# Questions on a Binder for a Cyclic Nucleotide-Binding Domain

How does a small protein grip a surface that is greasy in one spot and charged a few steps away? That is the problem posed here by the target, a cyclic nucleotide-binding domain-containing protein from Alphaproteobacteria. Its site joins two surfaces. One is a run of helix where leucine, methionine and phenylalanine alternate with arginine and histidine. The other is a patch of strands and loops where leucine, valine and proline sit among serine, threonine and histidine. Nonpolar side chains can cover the greasy parts, but arginines call for acids, and exposed backbone calls for hydrogen bonds. The binder is a minibinder of 94 residues. All the structures and outcomes below are computed, and none has been measured.

Target sequence: MTLDDEIENLKRIPLFSAFEPAALQLLAFSLETRLLRANEVLFRCGEESDGGFVLILGSVGLLTNGEKNVSHVVRPWALIGEMALVAPSRRPVTARAVEPSTVLKITRSFFHQLLEQHPGTAAQVHEFFRKRLMNFARHAASGLAGA

Starting binder sequence: MSSKLEKLVEALVEKGPGPAVVPVDGDDEVVVFGPGASPEEVVALLLKAYKDKEKAKKHVEKLYRNYRRAKKGEMDVEDFELLVWLKLVIKKLS

The predicted pose of the binder on its target:
Amino acid sequence: MTLDDEIENLKRIPLFSAFEPAALQLLAFSLETRLLRANEVLFRCGEESDGGFVLILGSVGLLTNGEKNVSHVVRPWALIGEMALVAPSRRPVTARAVEPSTVLKITRSFFHQLLEQHPGTAAQVHEFFRKRLMNFARHAASGLAGA
Amino acid sequence: MSSKLEKLVEALVEKGPGPAVVPVDGDDEVVVFGPGASPEEVVALLLKAYKDKEKAKKHVEKLYRNYRRAKKGEMDVEDFELLVWLKLVIKKLS
């Protein structure tokens, strides 16, 4: 896959869709490829995060602690661990390849460094997470009265 | 949503990651979670704000049910992870 192809596909991911071209090019150039065999664990529930992953080929299942069956299947092109890019956290789920898969690793330290170098992109990232928080708050407040 | 909620979300984004308990129109309180908040940190904040473990638990259970219902059929990776994270908070309040 060419760098240009990678850049075009990264734009399909909502967080990256508003990135300035220079920031997106640097991101695409710097990502580390990791190959996963079927059933290989990407990360385990409770593990301390150091970043996120973009799934570019195959599929990844998300499991809660203690479960053996996949509860949610992730397909390319998708970002896994989006919050881990901006803040340290422990993984709330286990991520495991359902089939042979390829991911691109984005470390939190690299992501923060990228945003420091690209203030316009940093503003877009802040707006993206602001919208996520507002959406959560709206849905959380919309419960049925007197159920 | 109200303009009060929008202003509050903007302020919390500027403060950085971390949970906060915020009032909303209609006398309900909403805990807003920032990136990187641990279940332990959120439980501590909830107990400080509600001063009652059972009230805090019922609040988070309501958030979980409302959000899960709203996202039925359209759940992305982050929605799934958030719902699992909320269950961890509920467990620690039990």

In the starting model, the binder's helix 1 lies along the target's Arg130, Leu133, Met134 and Ala137, helix 3 reaches Phe136, His139 and Ala140, and helix 4 covers the strand patch. Each candidate modifies the best design so far. If it is predicted to be better, it takes over with all its swaps; otherwise all its swaps are dropped.

1. The binder's Phe33, in a loop, rests on the target's Phe136. In helix 4, Glu78 touches Glu82 and Arg132 and hydrogen-bonds to the backbone of Glu82, Phe80 covers Leu62, Ser71, His72 and Val93, and Val84 meets Thr64 and Val93. Is predicted binding impaired by leucine in place of Phe33, leucine in place of Glu78, lysine in place of Phe80 and threonine in place of Val84? Yes, impaired. The pose shifts, and Lys80 keeps only His72 from the old patch, adding a hydrogen bond to the backbone of Val73. Thr84 gains a hydrogen bond to His72. A charged lysine is probably poor cover for Leu62 and Val93, though four swaps share the result. The starting design remains the best so far.

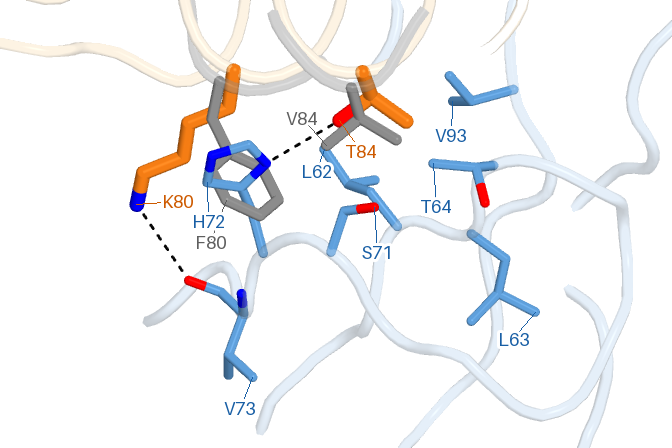
Threonine in place of Val84 and lysine in place of Phe80 near the target's Leu62, Thr64, His72 and Val93, with old side chains gray, new ones orange, target residues blue, and the old binder laid onto the new pose. Throughout, dashed lines are the polar contacts of just the one model drawn; some don't hold up in repeat predictions, and the text doesn't count them.

2. Met1 of the binder touches the target's Ala141, Val13 in helix 1 lies on Arg130, Pro35 in a loop meets Met83 and Val86, and Phe80 covers its strand patch. Rate this set: aspartate in place of Met1, threonine in place of Val13, asparagine in place of Pro35 and isoleucine in place of Phe80. Helps, hurts, or neutral? Hurts, and badly, by the prediction. The model no longer settles on a pose worth trusting, so no new contacts can be read. One likely factor is that polar groups replace nonpolar ones at three contact points. None of the swaps is kept.

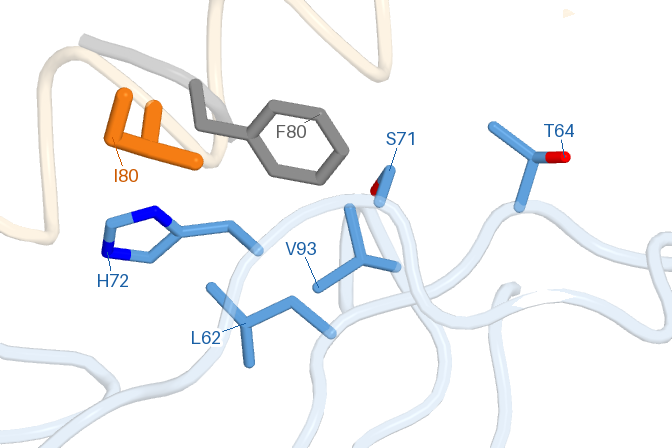
Isoleucine in place of Phe80 near the target's Leu62, Thr64, Ser71, His72 and Val93.

3. Three of these binder residues do little or nothing firm: Glu10 grazes the target's Arg130, Gly36 grazes Ala87, Pro88 and Ser89, and Arg69 in helix 3 grazes Ser142. The fourth, Ala70, sits against His139. Can you tell me, please, whether predicted binding gets better or worse with tyrosine in place of Glu10, tyrosine in place of Gly36, isoleucine in place of Arg69 and lysine in place of Ala70? Worse, most likely. Tyr10 now rests on Arg130, Tyr36 reaches Met83 and Phe129, and Lys70 stays on His139, while Ile69 finds nothing steady. But the binder's Asn66 loses its hydrogen bond to the backbone of Ala140, and Asp76 loses its salt bridge with Arg132. The new aromatic contacts may not repay those polar losses. The starting design stays in place.

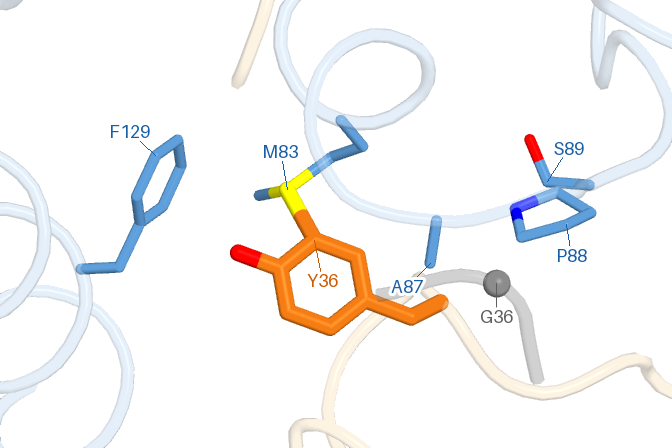
Tyrosine in place of Gly36 near the target's Met83, Ala87, Pro88, Ser89 and Phe129.

4. Take the binder's Glu10, which grazes the target's Arg130; Phe33, on Phe136; Val77, at the start of helix 4 on Val74; and Phe80, on the strand patch. Describe the predicted consequence of aspartate in place of Glu10, tyrosine in place of Phe33, isoleucine in place of Val77 and valine in place of Phe80. Decline. Asp10 still only grazes Arg130, Tyr33 now merely brushes Phe136, and Ile77 holds on to Val74. Val80 is left with His72 alone, and Asn66 again loses its hydrogen bond to Ala140. Valine is probably too small to cover what phenylalanine covered, though the other swaps may contribute. All four are dropped.

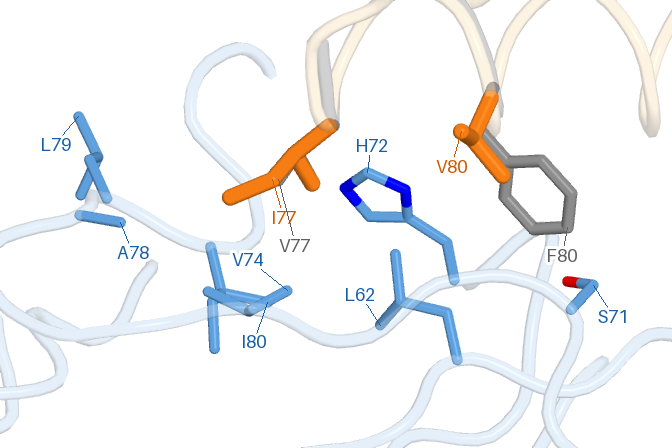
Isoleucine in place of Val77 and valine in place of Phe80 near the target's Leu62, Ser71, His72 and Val74.

5. Ser3, in the binder's helix 1, has no steady contact with the target. So if I introduce glutamate in place of Ser3, does predicted binding go down? No, it holds steady. Glu3 has no steady contact either, and a residue off the interface probably has little to offer or to spoil. Since the candidate is no better than the best design so far, serine stays.

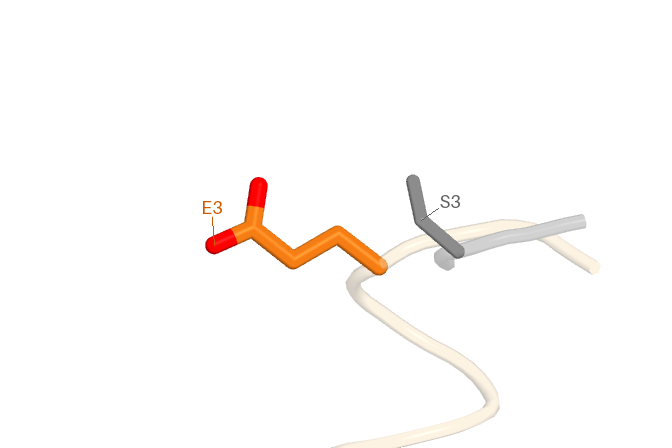
Glutamate in place of Ser3, with the old binder laid onto the new pose and no target residue close enough to be drawn.

6. The binder's Leu5 touches the target's Ala137, Tyr67 in helix 3 lies on Phe136 and His139, Arg69 grazes Ser142, and Phe80 covers the strand patch. If histidine in place of Leu5, serine in place of Tyr67, methionine in place of Arg69 and histidine in place of Phe80 were made together, would you call the result a stronger or weaker binder? Weaker, by a wide margin, in the prediction. No reliable pose emerges, so the new contacts are unknown. Serine has no ring to set against Phe136 and His139, which may be part of the trouble. The starting design holds its place.

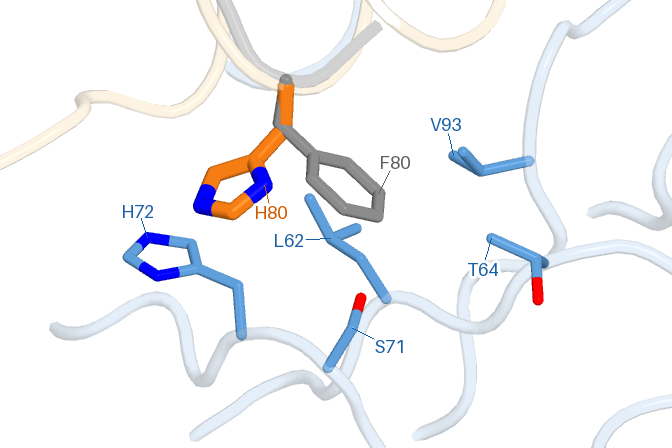
Histidine in place of Phe80 near the target's Leu62, Thr64, Ser71, His72 and Val93.

7. Here Glu10 of the binder, which only grazes the target's Arg130, changes alone. Is predicted binding impaired by tryptophan in place of Glu10? No, it's preserved. Trp10 finds no steady contact, despite its size. The old grazing touch was probably worth little, so losing it costs little. The glutamate is retained.

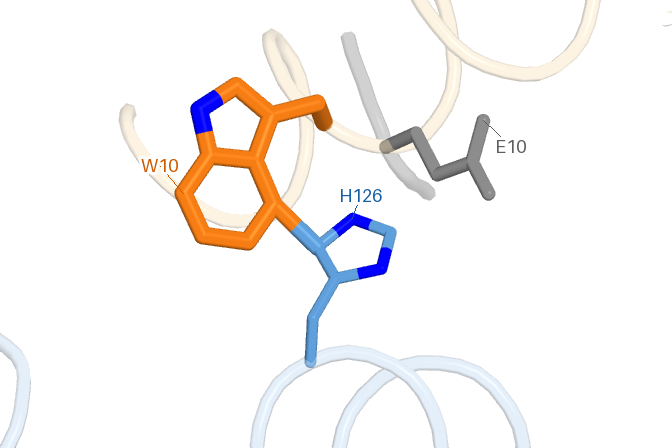
Tryptophan in place of Glu10 near the target's His126, with the old binder laid onto the new pose.

8. Met1 of the binder touches the target's Ala141, Glu10 grazes Arg130, Phe80 covers Leu62, Ser71, His72 and Val93, and Val84 meets Thr64 and Val93. Rate isoleucine in place of Met1, arginine in place of Glu10, leucine in place of Phe80 and asparagine in place of Val84: helps, hurts, or neutral? Hurts, according to the model. Ile1 and Arg10 have no steady contact. Leu80 keeps Leu62 and His72 but gives up Ser71 and Val93. Asn84 does gain Pro92, including a hydrogen bond to its backbone. Elsewhere, Glu6 loses Met134 and Val13 loses Arg130. The smaller, ringless leucine probably covers less of the patch, but the swaps cannot be separated. None is kept.

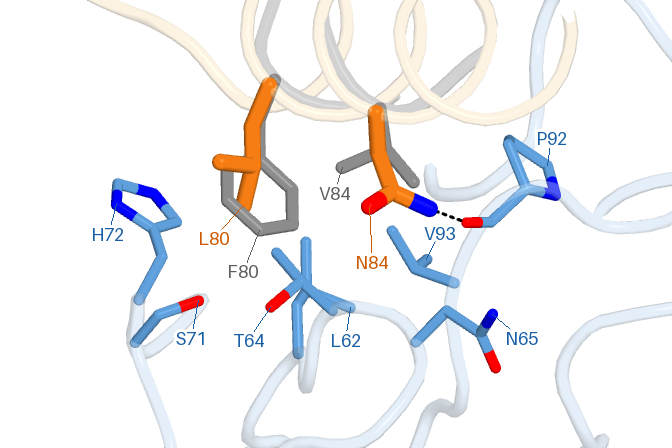
Asparagine in place of Val84 and leucine in place of Phe80 near the target's Leu62, Thr64, His72, Pro92 and Val93.

9. The binder's Leu5 touches the target's Ala137, Ala70 meets His139, Glu81 in helix 4 lies on Pro92 and Val93, and Leu86 grazes Phe136. Can you tell me, please, whether predicted binding gets worse or better with alanine in place of Leu5, leucine in place of Ala70, aspartate in place of Glu81 and phenylalanine in place of Leu86? Worse, most likely, and by a lot. The model offers no dependable pose, so the contacts cannot say which swap matters. The starting design is still the best so far.

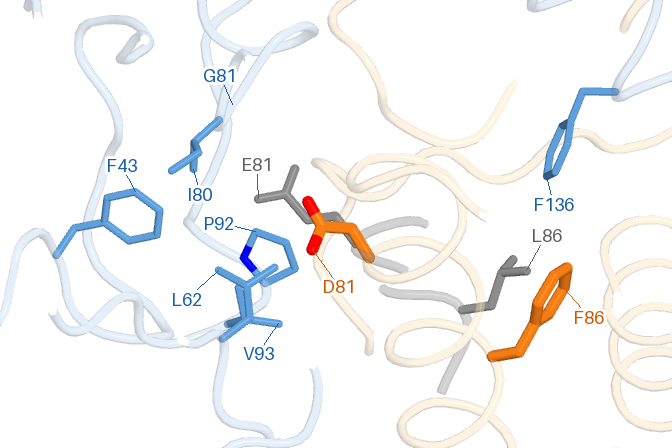
Aspartate in place of Glu81 and phenylalanine in place of Leu86 near the target's Gly81, Pro92, Val93 and Phe136.

10. Asp76, in the loop before the binder's helix 4, forms a salt bridge with the target's Arg132. Phe80 covers the strand patch, Glu81 lies on Pro92 and Val93, and Leu86 grazes Phe136. Describe the predicted consequence of phenylalanine in place of Asp76, methionine in place of Phe80, arginine in place of Glu81 and phenylalanine in place of Leu86. Decline, and a large one. Again there is no pose to rely on. Phe76 has no charge with which to answer Arg132, a plausible part of the loss. All four swaps are discarded.

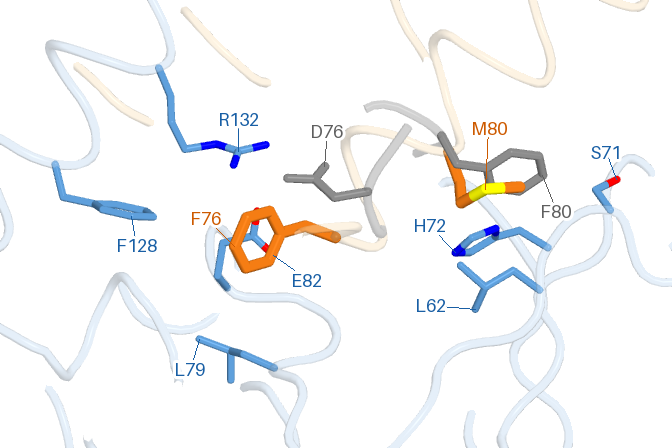
Methionine in place of Phe80 and phenylalanine in place of Asp76 near the target's Leu62, His72, Glu82 and Arg132.

11. Leu5, in the binder's helix 1, rests on the target's Ala137. So if I introduce methionine in place of Leu5, and nothing else, does predicted binding go down? No, it holds steady. Met5 has no steady contact with the target, so the touch on Ala137 probably contributed little. Leucine stays.

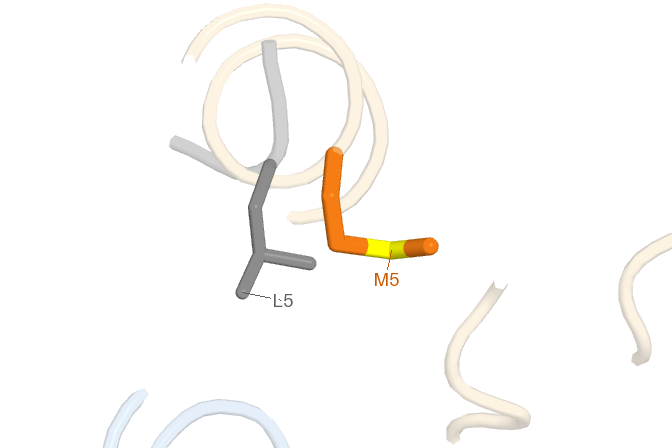
Methionine in place of Leu5, with the old binder laid onto the new pose and no target residue close enough to be drawn.

12. Met1, at the very start of the binder, touches the target's Ala141. If tyrosine in place of Met1 were made alone, would you call the result a stronger or weaker binder? Neither; the prediction is comparable to before. Tyr1 lets go of Ala141, while the binder's Leu12 picks up Leu133. One small nonpolar contact may simply offset the other. Methionine remains.

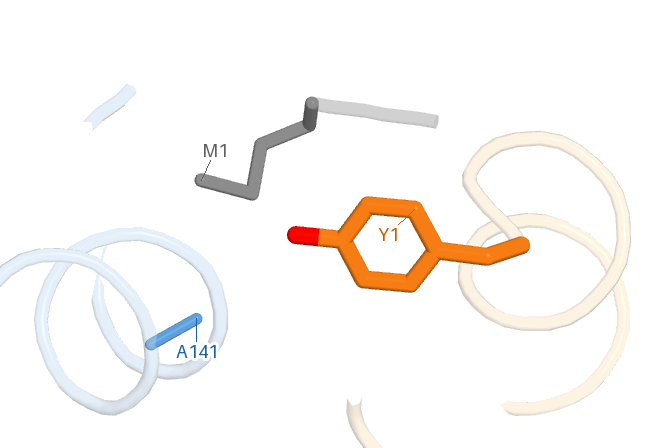
Tyrosine in place of Met1 near the target's Ala141, with the old binder laid onto the new pose.

13. Three of these binder residues meet the target's Phe136: Phe33, Tyr67 (which also touches His139) and Leu82 in helix 4. The fourth, Glu81, lies on Pro92 and Val93. Is predicted binding impaired by isoleucine in place of Phe33, phenylalanine in place of Tyr67, aspartate in place of Glu81 and phenylalanine in place of Leu82? Yes, heavily impaired. With no trustworthy pose, the contacts do not explain why. Phe67 keeps an aromatic ring, so a missing ring at that position cannot be the cause here. The starting design stands.

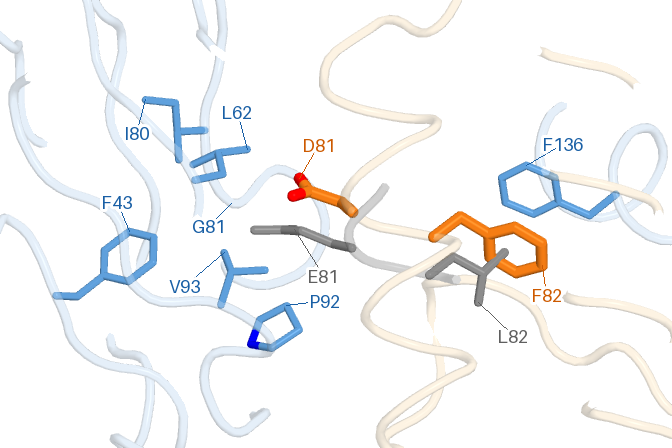
Aspartate in place of Glu81 and phenylalanine in place of Leu82 near the target's Gly81, Pro92, Val93 and Phe136.

14. Val77, the first residue of the binder's helix 4, rests on the target's Val74. Rate proline in place of Val77, made alone: helps, hurts, or neutral? Helps, the model predicts. Pro77 stays on Val74. Nearby, Glu78 gains a hydrogen bond to the backbone of Met83, and Asp79 gains a salt bridge with Arg132. That new pairing of opposite charges is a likely source of the gain, and with only one swap made, the gain belongs to it. Pro77 is carried forward in the new best design so far.

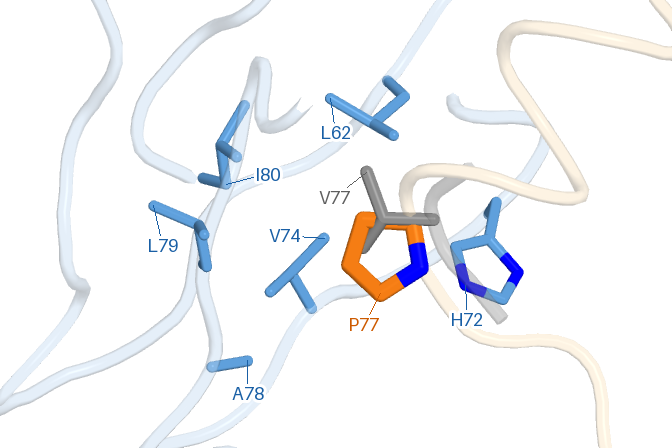
Proline in place of Val77 near the target's Leu62, His72, Val74 and Ile80.

15. In the binder with Pro77, Gly26 and Asp27 are loop residues with no steady contact. Lys62 in helix 3 packs against the target's Gly143 and Leu144 and hydrogen-bonds to the backbone of Gly143, and Val84 meets Thr64 and Val93. Can you tell me, please, whether predicted binding gets worse or better with glutamate in place of Gly26, glutamate in place of Asp27, arginine in place of Lys62 and alanine in place of Val84? Better, most likely. Glu26 and Glu27 still touch nothing steadily, and Arg62 only grazes Ala140. Ala84 trades its old contacts for Pro92, while Asn66 packs on Ala140, Phe80 adds Thr64 and Trp85 adds Pro92. The smaller alanine may give its neighbors room, but the set does not show which swap helps. All four join Pro77.

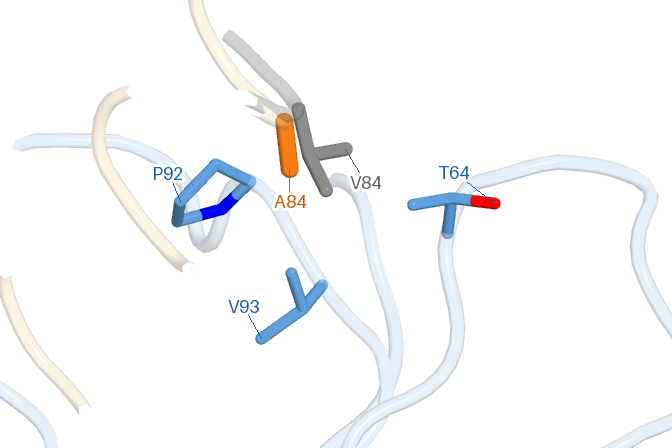
Alanine in place of Val84 near the target's Thr64, Pro92 and Val93.

16. In the best design so far, the binder's Leu12 and Gly73 have no steady contact, Pro77 rests on the target's Val74, and Trp85 lies on Pro92. Describe the predicted consequence of isoleucine in place of Leu12, glutamate in place of Gly73, alanine in place of Pro77 and phenylalanine in place of Trp85. Improvement. Ile12 now packs on Leu133, and Ala77 keeps Val74. Glu73 touches nothing steadily, and Phe85 only grazes Pro92. Elsewhere, Glu14 reaches His126 and Val24 reaches Ala141. The added nonpolar contact at Leu133 probably helps, though credit is shared. All four swaps are carried forward, with Ala77 replacing Pro77.

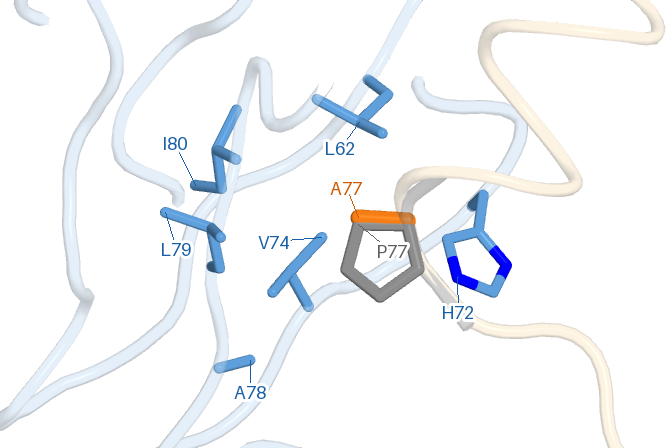
Alanine in place of Pro77 near the target's Leu62, His72, Val74 and Ile80.

17. The binder's Glu14 now touches the target's His126, and Asn66 packs on Ala140 and hydrogen-bonds to its backbone. Phe85 grazes Pro92, and Lys91 grazes Asn65. So if I introduce arginine in place of Glu14, phenylalanine in place of Asn66, arginine in place of Phe85 and leucine in place of Lys91, does predicted binding go down? Yes, it drops a long way. Arg14 and Leu91 have no steady contact, Phe66 moves to Gly143, and Arg85 does pack on Pro92. Met1 loses Met134, Ala137 and Arg138. Phenylalanine's side chain cannot form the hydrogen bond that asparagine made, a likely part of the loss. All four swaps are dropped.

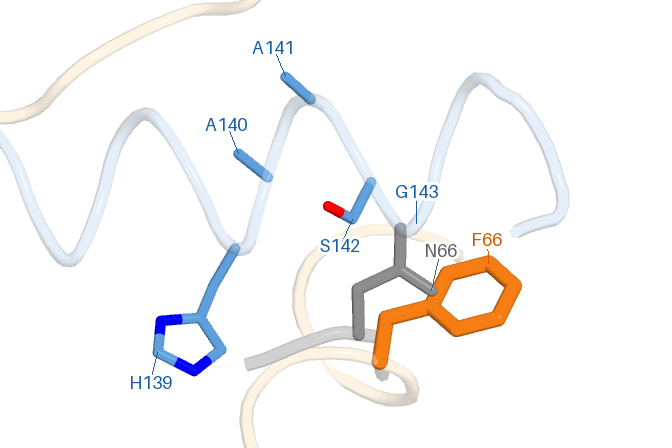
Phenylalanine in place of Asn66 near the target's His139, Ala140, Ala141, Ser142 and Gly143.

The overall best is therefore the design from candidate 16, predicted to be far better than the starting one. It carries Ile12, Glu26, Glu27, Arg62, Glu73, Ala77, Ala84 and Phe85.

Final binder sequence: MSSKLEKLVEAIVEKGPGPAVVPVDEEDEVVVFGPGASPEEVVALLLKAYKDKEKAKKHVERLYRNYRRAKKEEMDAEDFELLAFLKLVIKKLS

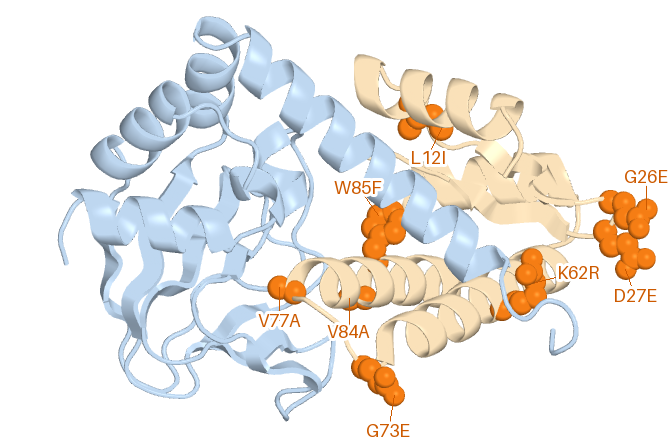
The whole final complex, with the target pale blue, the binder pale orange, and the side chains that differ from the start shown as orange spheres.

## What this target wants from a binder

The predictions favor a large aromatic at binder position 80, where Phe80 covers the target's Leu62, Thr64, Ser71, His72 and Val93. Lysine, isoleucine, valine, histidine, leucine and methionine all appear there only in losing sets, though never alone. Nearby, position 77 suits a small nonpolar residue against Val74: proline helps by itself, and alanine is part of a further gain. At position 84, alanine belongs to a winning set, threonine and asparagine to losing ones.

The target's Arg132 calls for acids, supplied by Asp76 and Asp79. Asn66 suits the backbone of Ala140, and its hydrogen bond is missing from several losing candidates. Tyr67 and Leu82 cover Phe136, and Glu81 lies on Pro92 and Val93; every set that alters any of these three does much worse, but always with other swaps present. Along helix 1, nonpolar Val9, Ile12 and Val13 suit the stretch from Phe129 to Met134.

What to avoid, then, is a charged or undersized residue at 80, the loss of the acid at 76, and a side chain at 66 that cannot hydrogen-bond. Positions 1, 3, 5 and 10 look forgiving, since a single swap at each leaves predicted binding about the same.